# Editing a nanobody against a TIGR04076 family protein

Target sequence: MKSYKLIGKIVKVEGECVARHHIGEEFDLTLYSEKADKFPRTPNVCGFLYNAIFPYLVALQFGGVFSWEKDKDKFLAGCPDNYKVVIEIRRVRT

Starting nanobody (VHH): DVQLQESGGGLVQAGGSLRLSCAASGSVRSFLVMGWWRQAPGKEREFVARIDILGNTYLADSVKGRFTISIDSAENTLALQMNRLKPEDTAVYYCFAFGRGLYWGQGTQVTVSS

In silico complex, binder last:
């Protein structure tokens, strides 16, 4: 089984984000570290953003792909407020 | 509830052009990804092109350089400009949208005669 880190980067902020996210912020979104055999705590991200992207984190962490993407290790997701905040999630093999 | 409707298909001679449009029941800017797939008779559905919410595009190798994908903000439509069409481009073309679900249109027939 392949081991992955998930790195998120804020790539769009439309208007003002109440949680004060800004373009260029990066987060370690890894759900499970097989090497460390533990579930890391969540990073300091807006709870609504995290909740909205969580199903895609699960899919990516465990080997999912999106057939319309050239780079199978990248995925765009966004906050529930009409995607005013967009995050690019990159899957990195460890 | 999201509804997608394609238009602009038809019969065209090889070397010709067609422009497909996809209207959405909501704003086309409210999806993370919009794009096109196609299916020829007896073949599996294949990816054609997509545009993401940032405006970045990706086109399949088989259509790169001939097709262009874009958002038409004035018409609130997704567009696929198809140039230098070949008989092998003959297929039903489906609009798709991704964002809080995966949505498909009904399809529009494109037929390219030699």
């Amino acid at each position: 089984m392949k081991s992955y880190k998930l790195i998120g980067k804020i790539v769009k902020v439309e208007g003002e984000c109440v949680a004060r996210h800004h373009i260029g912020e990066e987060f370690d979104l890894t759900l499970y570290s097989e090497k460390a055999d533990k579930f890391p705590r969540t990073p300091n991200v807006c709870g609504f953003l995290y909740n909205a992207i969580f199903p895609y984190l699960v899919a990516l962490q465990f080997g999912g792909v999106f057939s319309w993407e050239k780079d199978k290790d990248k995925f765009l997701a966004g906050c529930p407020d009409n995607y005013k905040v967009v995050i690019e999630i990159r899957r990195v093999r460890t | 509830d999201v509804q997608l409707q394609e238009s602009g298909g038809g019969l065209v001679q090889a070397g010709g052009s067609l422009r497909l449009s996809c209207a959405a029941s909501g704003s086309v800017r409210s999806f993370l990804v919009m794009g096109w797939w196609r299916q020829a008779p007896g073949k599996e559905r294949e990816f054609v092109a997509r545009i993401d919410i940032l405006g970045n595009t990706y086109l399949a190798d088989s259509v790169k350089g001939r097709f262009t994908i874009s958002i038409d903000s004035a018409e609130n439509t997704l567009a696929l400009q198809m140039n230098r069409l070949k008989p092998e481009d003959t297929a039903v073309y489906y609009c798709f949208a991704f964002g809080r679900g995966l949505y498909w249109g009904q399809g529009t027939q494109v037929t390219v005669s030699s």

The target is a TIGR04076 family protein from unclassified Candidatus Bathyarchaeota, possibly a single domain of it. The site includes strand residues Val11, Lys12, Phe75, Leu76, Ala77 and Val86, loop residues Trp68, Glu69, Lys70 and Tyr83, and the helical Tyr56. The nanobody meets it with all three CDR loops and part of its framework. Numbering is sequential along each chain and follows no antibody scheme.

All structures and outcomes here are computed, not measured. Each step edits the nanobody and is compared with the template, the best design up to that point.

## 1. Positions 32 and 54

Leucine 32 to serine with leucine 54 to tyrosine is predicted to be highly damaging. In the template, Leu32 of CDR1 rests on target Leu76, Ala77 and Tyr83, and Leu54 of CDR2 on target Val11, Lys12 and Leu76. The variant cannot be placed reliably. A small polar serine and a bulky tyrosine may both fit this largely hydrophobic surface poorly.

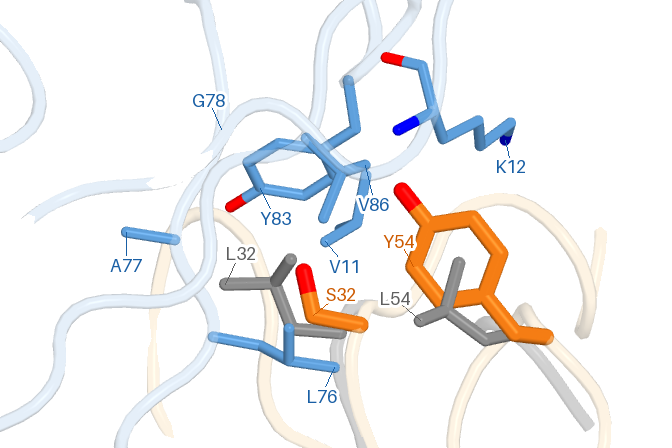
Leucine 32 to serine and leucine 54 to tyrosine, overlaid on the template's pose near target Val11, Leu76 and Tyr83, with old side chains gray, new ones orange and target residues blue. In every panel, a dashed line is a polar contact in that particular model; the text follows the consensus of the predictions, so the two can differ.

## 2. Positions 50 and 96

With arginine 50 to leucine and phenylalanine 96 to histidine, predicted binding is sharply reduced. No dependable pose emerges. The edits remove CDR2's salt bridge to target Glu69 and make a CDR3 ring beside target Trp68 more polar; either could be responsible.

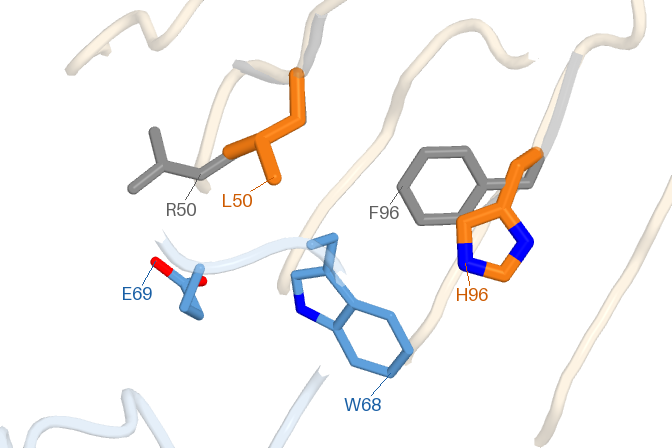
Arginine 50 to leucine and phenylalanine 96 to histidine, overlaid on the template's pose beside target Trp68 and Glu69.

## 3. Positions 56 and 102

Asparagine 56 to arginine with leucine 102 to proline is predicted to be advantageous. The CDR2 asparagine has no stable partner, whereas the long, positive arginine pairs with target Glu88, a plausible source of the gain. Pro102 in CDR3 keeps the leucine's contact with target Trp68. In the framework, Trp37 shifts onto target Trp68 and Phe47 onto target Lys70. This variant becomes the template.

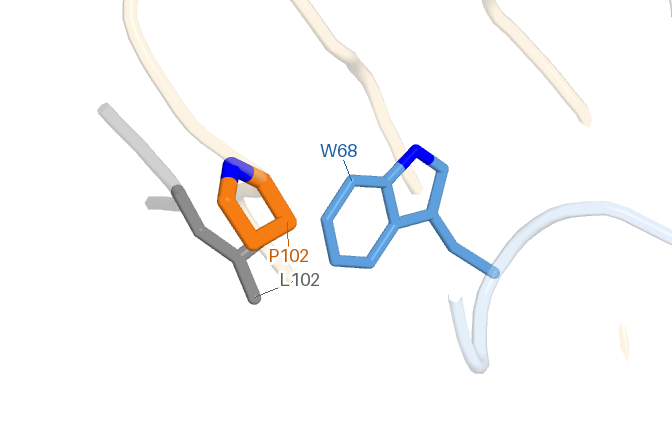
Leucine 102 to proline beside target Trp68.

## 4. Positions 50 and 56

Predicted binding is greatly reduced by arginine 50 to lysine and arginine 56 to aspartate. The variant has no convincing pose. Lysine keeps the charge facing target Glu69 but has less reach, while aspartate would be expected to repel target Glu88.

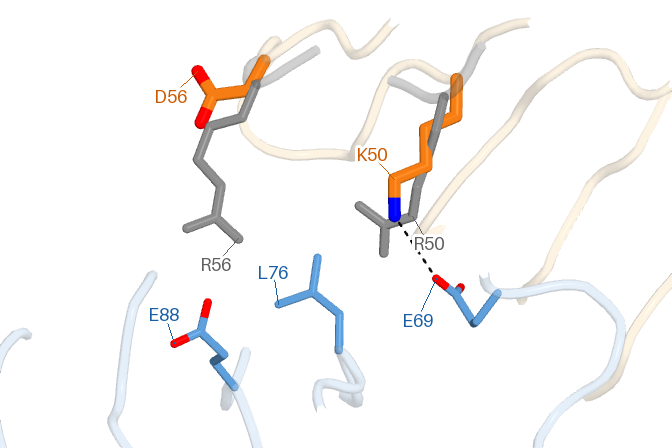
Arginine 50 to lysine and arginine 56 to aspartate near target Glu69, Leu76 and Glu88.

## 5. Positions 32, 99 and 100

Leucine 32 to isoleucine, glycine 99 to leucine and arginine 100 to glycine are together predicted to be harmful. Ile32 trades target Val86 for Leu76. In CDR3, where both original residues only graze the target, Leu99 settles on target Tyr83 and the Gly100 backbone hydrogen-bonds to target Tyr56. Binder Ile53 moves from target Tyr83 to Lys12. These mixed changes offer no clear explanation.

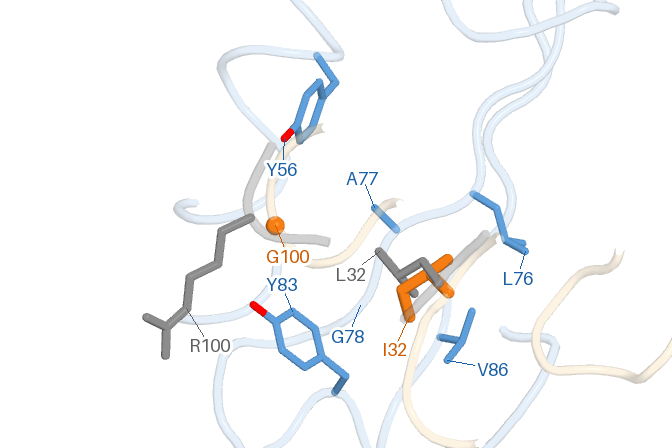
Leucine 32 to isoleucine and arginine 100 to glycine near target Tyr56, Leu76, Tyr83 and Val86.

## 6. Positions 32, 50 and 98

Predicted binding is improved by leucine 32 to isoleucine, arginine 50 to histidine and phenylalanine 98 to arginine. Ile32 again reaches target Leu76. His50 lies against target Lys70, and the salt bridge to target Glu69 passes from position 50 to Arg98 in CDR3. Arg98 gives up the phenylalanine's contacts with target Tyr56 and Trp68, but keeps Phe75 and hydrogen-bonds to the Leu76 backbone. Its long stem and charged tip seem well matched to this mixed surface. All three edits are carried forward.

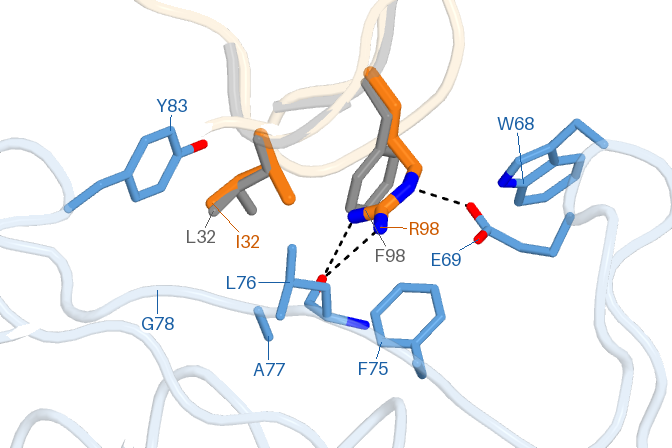
Leucine 32 to isoleucine and phenylalanine 98 to arginine near target Glu69, Phe75, Leu76 and Tyr83.

## 7. Positions 32, 53 and 58

Isoleucine 32 to valine, isoleucine 53 to phenylalanine and tyrosine 58 to histidine are predicted to be very damaging. The shorter Val32 loses target Ala77. In CDR2, Phe53 leaves target Tyr83 and spreads over Val11, Lys12 and Leu76, while binder Ile32's other partners are retained by the valine. Binder Leu54 loses target Val11 and Lys12, perhaps crowded out by the ring, and His58 lacks the tyrosine's contact with target Lys70.

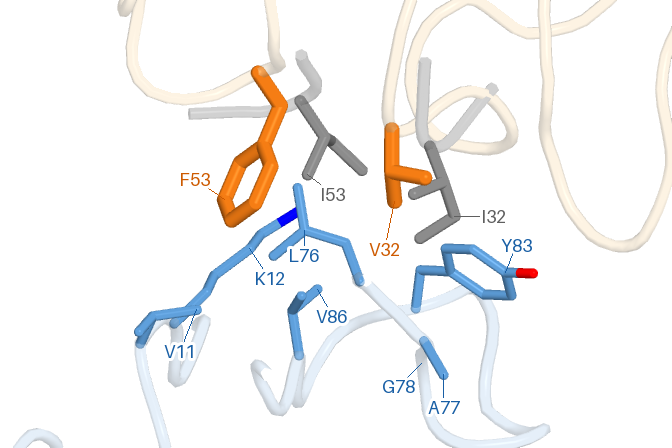
Isoleucine 53 to phenylalanine and isoleucine 32 to valine near target Val11, Lys12, Leu76 and Tyr83.

## 8. Positions 32, 54 and 58

With isoleucine 32 to valine, leucine 54 to proline and tyrosine 58 to arginine, predicted binding is reduced. Val32 exchanges target Ala77 for Val86, Pro54 loses target Lys12, and binder Ile53 leaves target Tyr83. Arg58 forms a salt bridge with target Asp71 but also brings positive charge close to target Lys70, which may offset it.

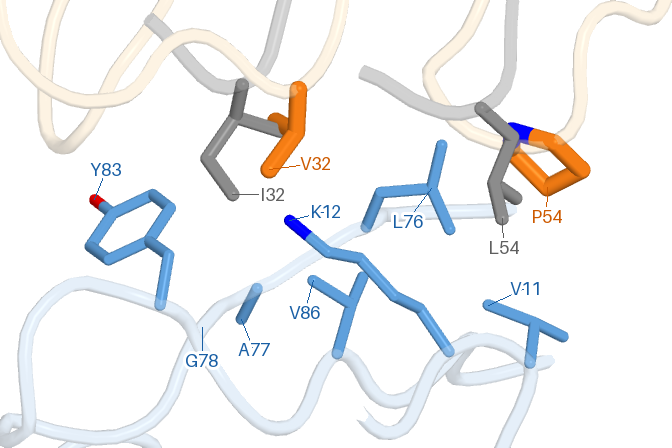
Isoleucine 32 to valine and leucine 54 to proline near target Val11, Lys12, Leu76 and Val86.

## 9. Positions 56, 58 and 99

The combination of arginine 56 to serine, tyrosine 58 to tryptophan and glycine 99 to threonine is predicted to be harmful. Trp58 lies on target Lys70 as the tyrosine does, and Thr99 only brushes target Tyr83. Short, neutral Ser56 cannot form the salt bridge to target Glu88, the likeliest cost.

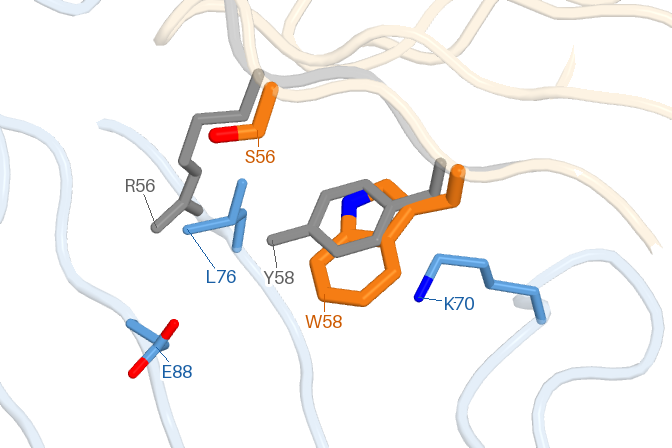
Tyrosine 58 to tryptophan and arginine 56 to serine near target Lys70, Leu76 and Glu88.

## 10. Positions 32, 53 and 96

After isoleucine 32 to arginine, isoleucine 53 to alanine and phenylalanine 96 to methionine, predicted binding is much reduced. No trustworthy pose is found. Charge beside target Leu76, lost bulk against target Tyr83 and Val86, and the missing ring at target Trp68 could each contribute.

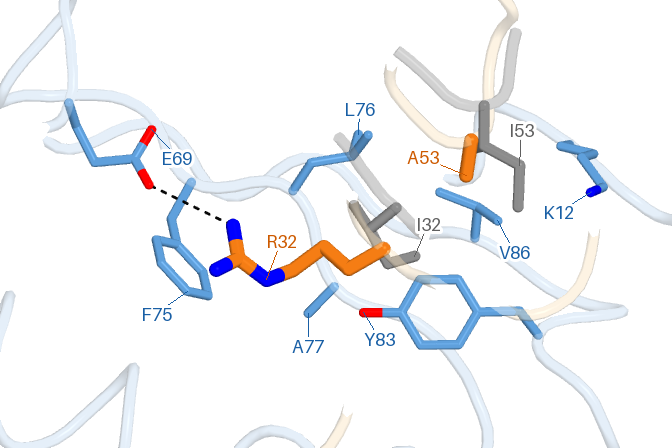
Isoleucine 32 to arginine and isoleucine 53 to alanine near target Leu76, Ala77, Tyr83 and Val86.

## 11. Positions 31, 54 and 58

Phenylalanine 31 to tryptophan, leucine 54 to isoleucine and tyrosine 58 to glutamate are together predicted to be helpful. Neither CDR1 residue at 31 holds a lasting contact, and Ile54 covers target Val11 and Lys12 as the leucine does. Glu58 replaces simple packing on target Lys70 with a salt bridge. That charge match probably matters most, and the gain comes despite binder Ile32 losing target Ala77. The template takes all three edits.

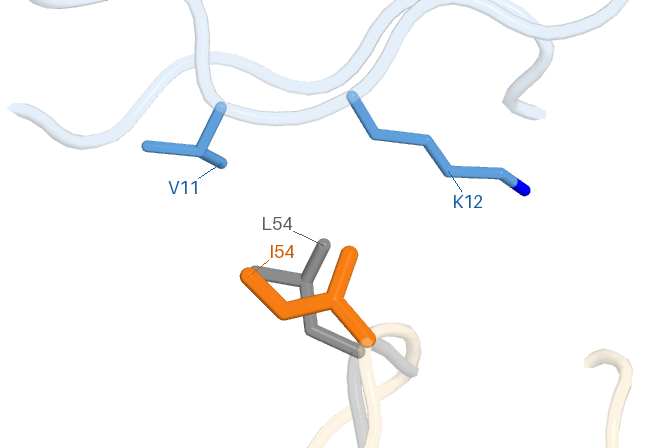
Leucine 54 to isoleucine beside target Val11 and Lys12.

## 12. Positions 98 and 99

Arginine 98 to tyrosine with glycine 99 to alanine is predicted to be strongly damaging. Tyr98 sits against target Trp68 and Phe75 and hydrogen-bonds to target Tyr56, while Ala99 rests on target Tyr83. These contacts apparently cannot replace the arginine's bonds to target Glu69 and the Leu76 backbone.

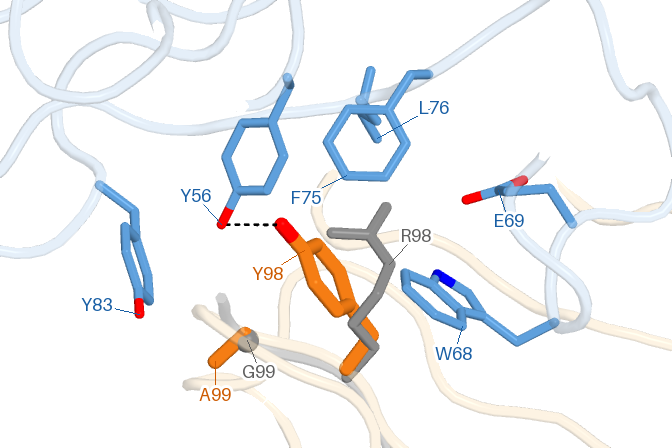
Arginine 98 to tyrosine and glycine 99 to alanine near target Tyr56, Trp68, Glu69 and Tyr83.

## 13. Positions 54, 98 and 102

Predicted binding is severely reduced by isoleucine 54 to tyrosine, arginine 98 to serine and proline 102 to phenylalanine. The pose is too uncertain to read. Serine cannot form the salt bridge to target Glu69, and the new rings may crowd target Val11 and Trp68.

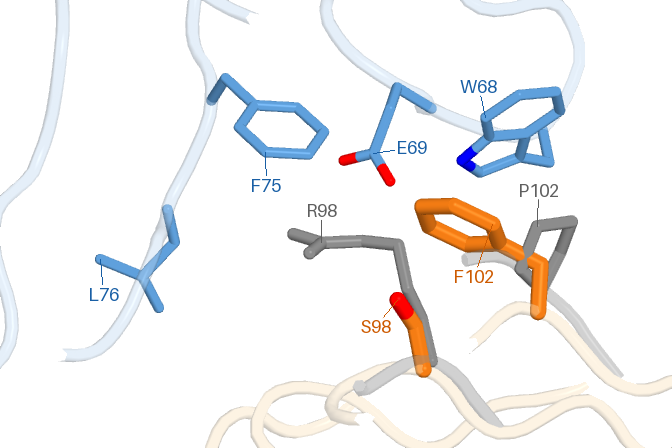
Arginine 98 to serine and proline 102 to phenylalanine, overlaid on the template's pose near target Trp68, Glu69 and Phe75.

## 14. Positions 32, 98 and 102

Isoleucine 32 to leucine, arginine 98 to phenylalanine and proline 102 to leucine are predicted to be very harmful. All three restore starting residues. Leu32 trades target Leu76 for Ala77 and Val86, Leu102 stays on target Trp68, and Phe98 returns to target Tyr56, Trp68 and Phe75. Because binder position 50 is now histidine, neither 50 nor 98 pairs with target Glu69. New hydrogen bonds from binder Trp37 and Gly99 do not appear to compensate.

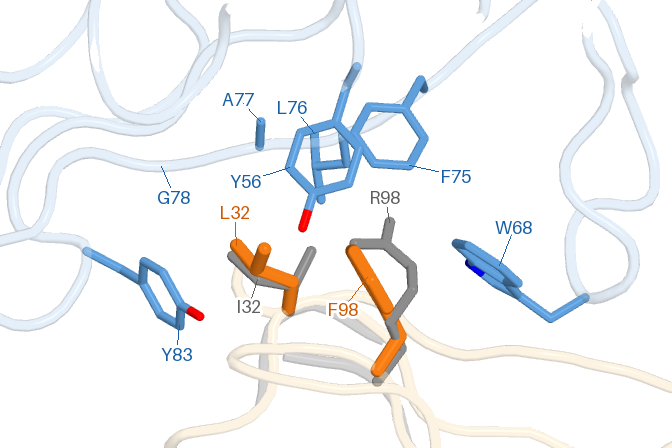
Isoleucine 32 to leucine and arginine 98 to phenylalanine near target Trp68, Phe75, Leu76 and Tyr83.

## 15. Positions 30, 53 and 99

With serine 30 to methionine, isoleucine 53 to methionine and glycine 99 to tyrosine, predicted binding is heavily reduced. Met30 in CDR1 only skims target Asn82 and Tyr83. Met53 loses target Val86, Tyr99 leans on target Tyr83, and the backbone of binder Arg100 loses its hydrogen bond to target Tyr56. Replacing the flexible glycine may distort CDR3.

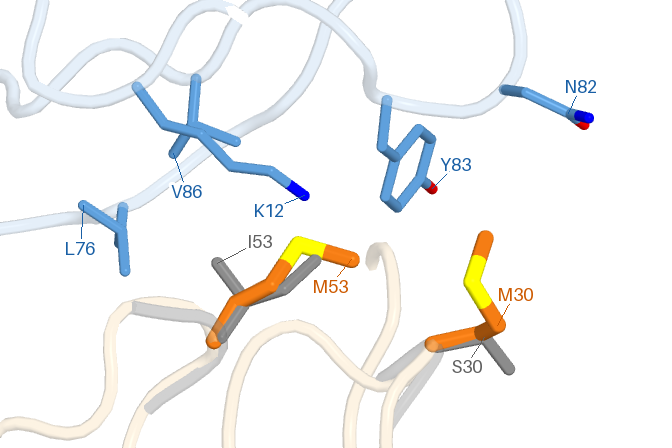
Isoleucine 53 to methionine and serine 30 to methionine near target Asn82, Tyr83 and Val86.

## 16. Positions 32, 54 and 98

Isoleucine 32 to leucine, isoleucine 54 to leucine and arginine 98 to phenylalanine are predicted to be highly damaging. Leu32 and Phe98 make the same contacts as in step 14, and Leu54 touches target Val11 but not Lys12. Pro102 is retained here, which points toward the shared edits, especially the loss of the salt bridge to target Glu69.

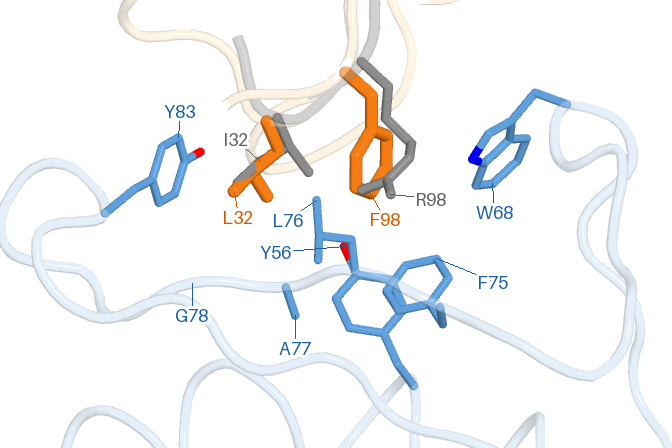
Isoleucine 32 to leucine and arginine 98 to phenylalanine near target Tyr56, Phe75, Ala77 and Tyr83.

## 17. Positions 54, 98 and 100

Isoleucine 54 to phenylalanine, arginine 98 to phenylalanine and arginine 100 to proline leave predicted binding greatly reduced. No reliable placement results. Besides the lost charge opposite target Glu69, proline has no backbone NH, which may disrupt the hydrogen bond to target Tyr56. The ring at 54 could also be too large beside target Val11.

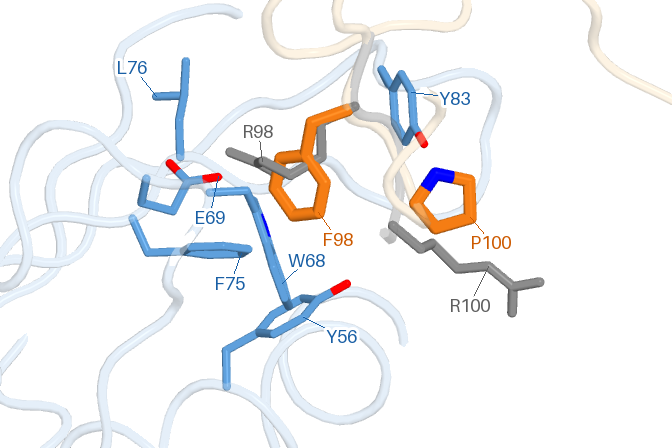
Arginine 98 to phenylalanine and arginine 100 to proline, overlaid on the template's pose near target Tyr56, Glu69 and Phe75.

## 18. Positions 32, 53 and 98

Isoleucine 32 to leucine, isoleucine 53 to leucine and arginine 98 to phenylalanine are predicted to be severely harmful. Unlike steps 14 and 16, this variant has no credible pose. That hints that the shape of Ile53 against target Tyr83 and Val86 matters, although no variant changes it alone.

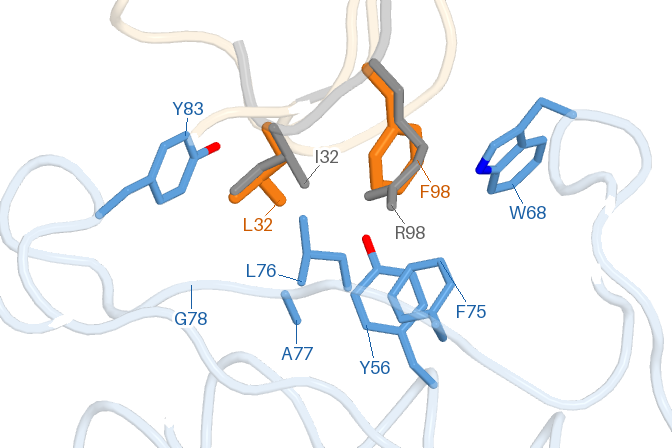
Arginine 98 to phenylalanine and isoleucine 32 to leucine near target Trp68, Phe75, Leu76 and Tyr83.

## The best design

The best design is the step 11 variant, which includes the edits of steps 3 and 6. Its predicted binding is greatly improved over the start, and its interface is modelled with moderate confidence.

Final nanobody: DVQLQESGGGLVQAGGSLRLSCAASGSVRSWIVMGWWRQAPGKEREFVAHIDIIGRTELADSVKGRFTISIDSAENTLALQMNRLKPEDTAVYYCFARGRGPYWGQGTQVTVSS

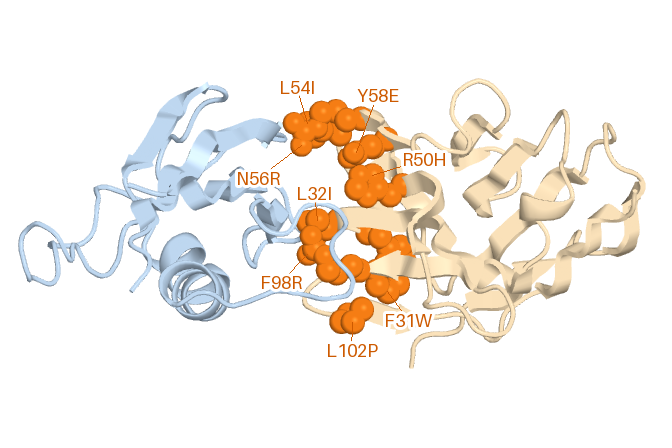
The final complex, with the target pale blue, the nanobody pale orange and side chains that differ from the start as orange spheres.

## What the target wants

Every step combines edits, so preferences at single positions are inferred. The predictions favor complementary charges: binder Arg56 opposite target Glu88, Glu58 opposite target Lys70, and Arg98 opposite target Glu69, where it also reaches Phe75 and the Leu76 backbone. Histidine at binder position 50 accompanies that arrangement.

They also favor medium-sized, branched hydrophobic side chains on the strand surface: binder Ile32 on target Leu76 and Tyr83, Ile53 on target Tyr83 and Val86, and Ile54 on target Val11 and Lys12. Target Trp68 is covered by binder Trp37, Phe96 and Pro102, while the backbone of binder Arg100 hydrogen-bonds to target Tyr56.

The predictions disfavor variants that remove these salt bridges, place like charges together, put aromatic rings at binder positions 53 or 54, introduce polar residues at 32, or replace Phe96 or Gly99.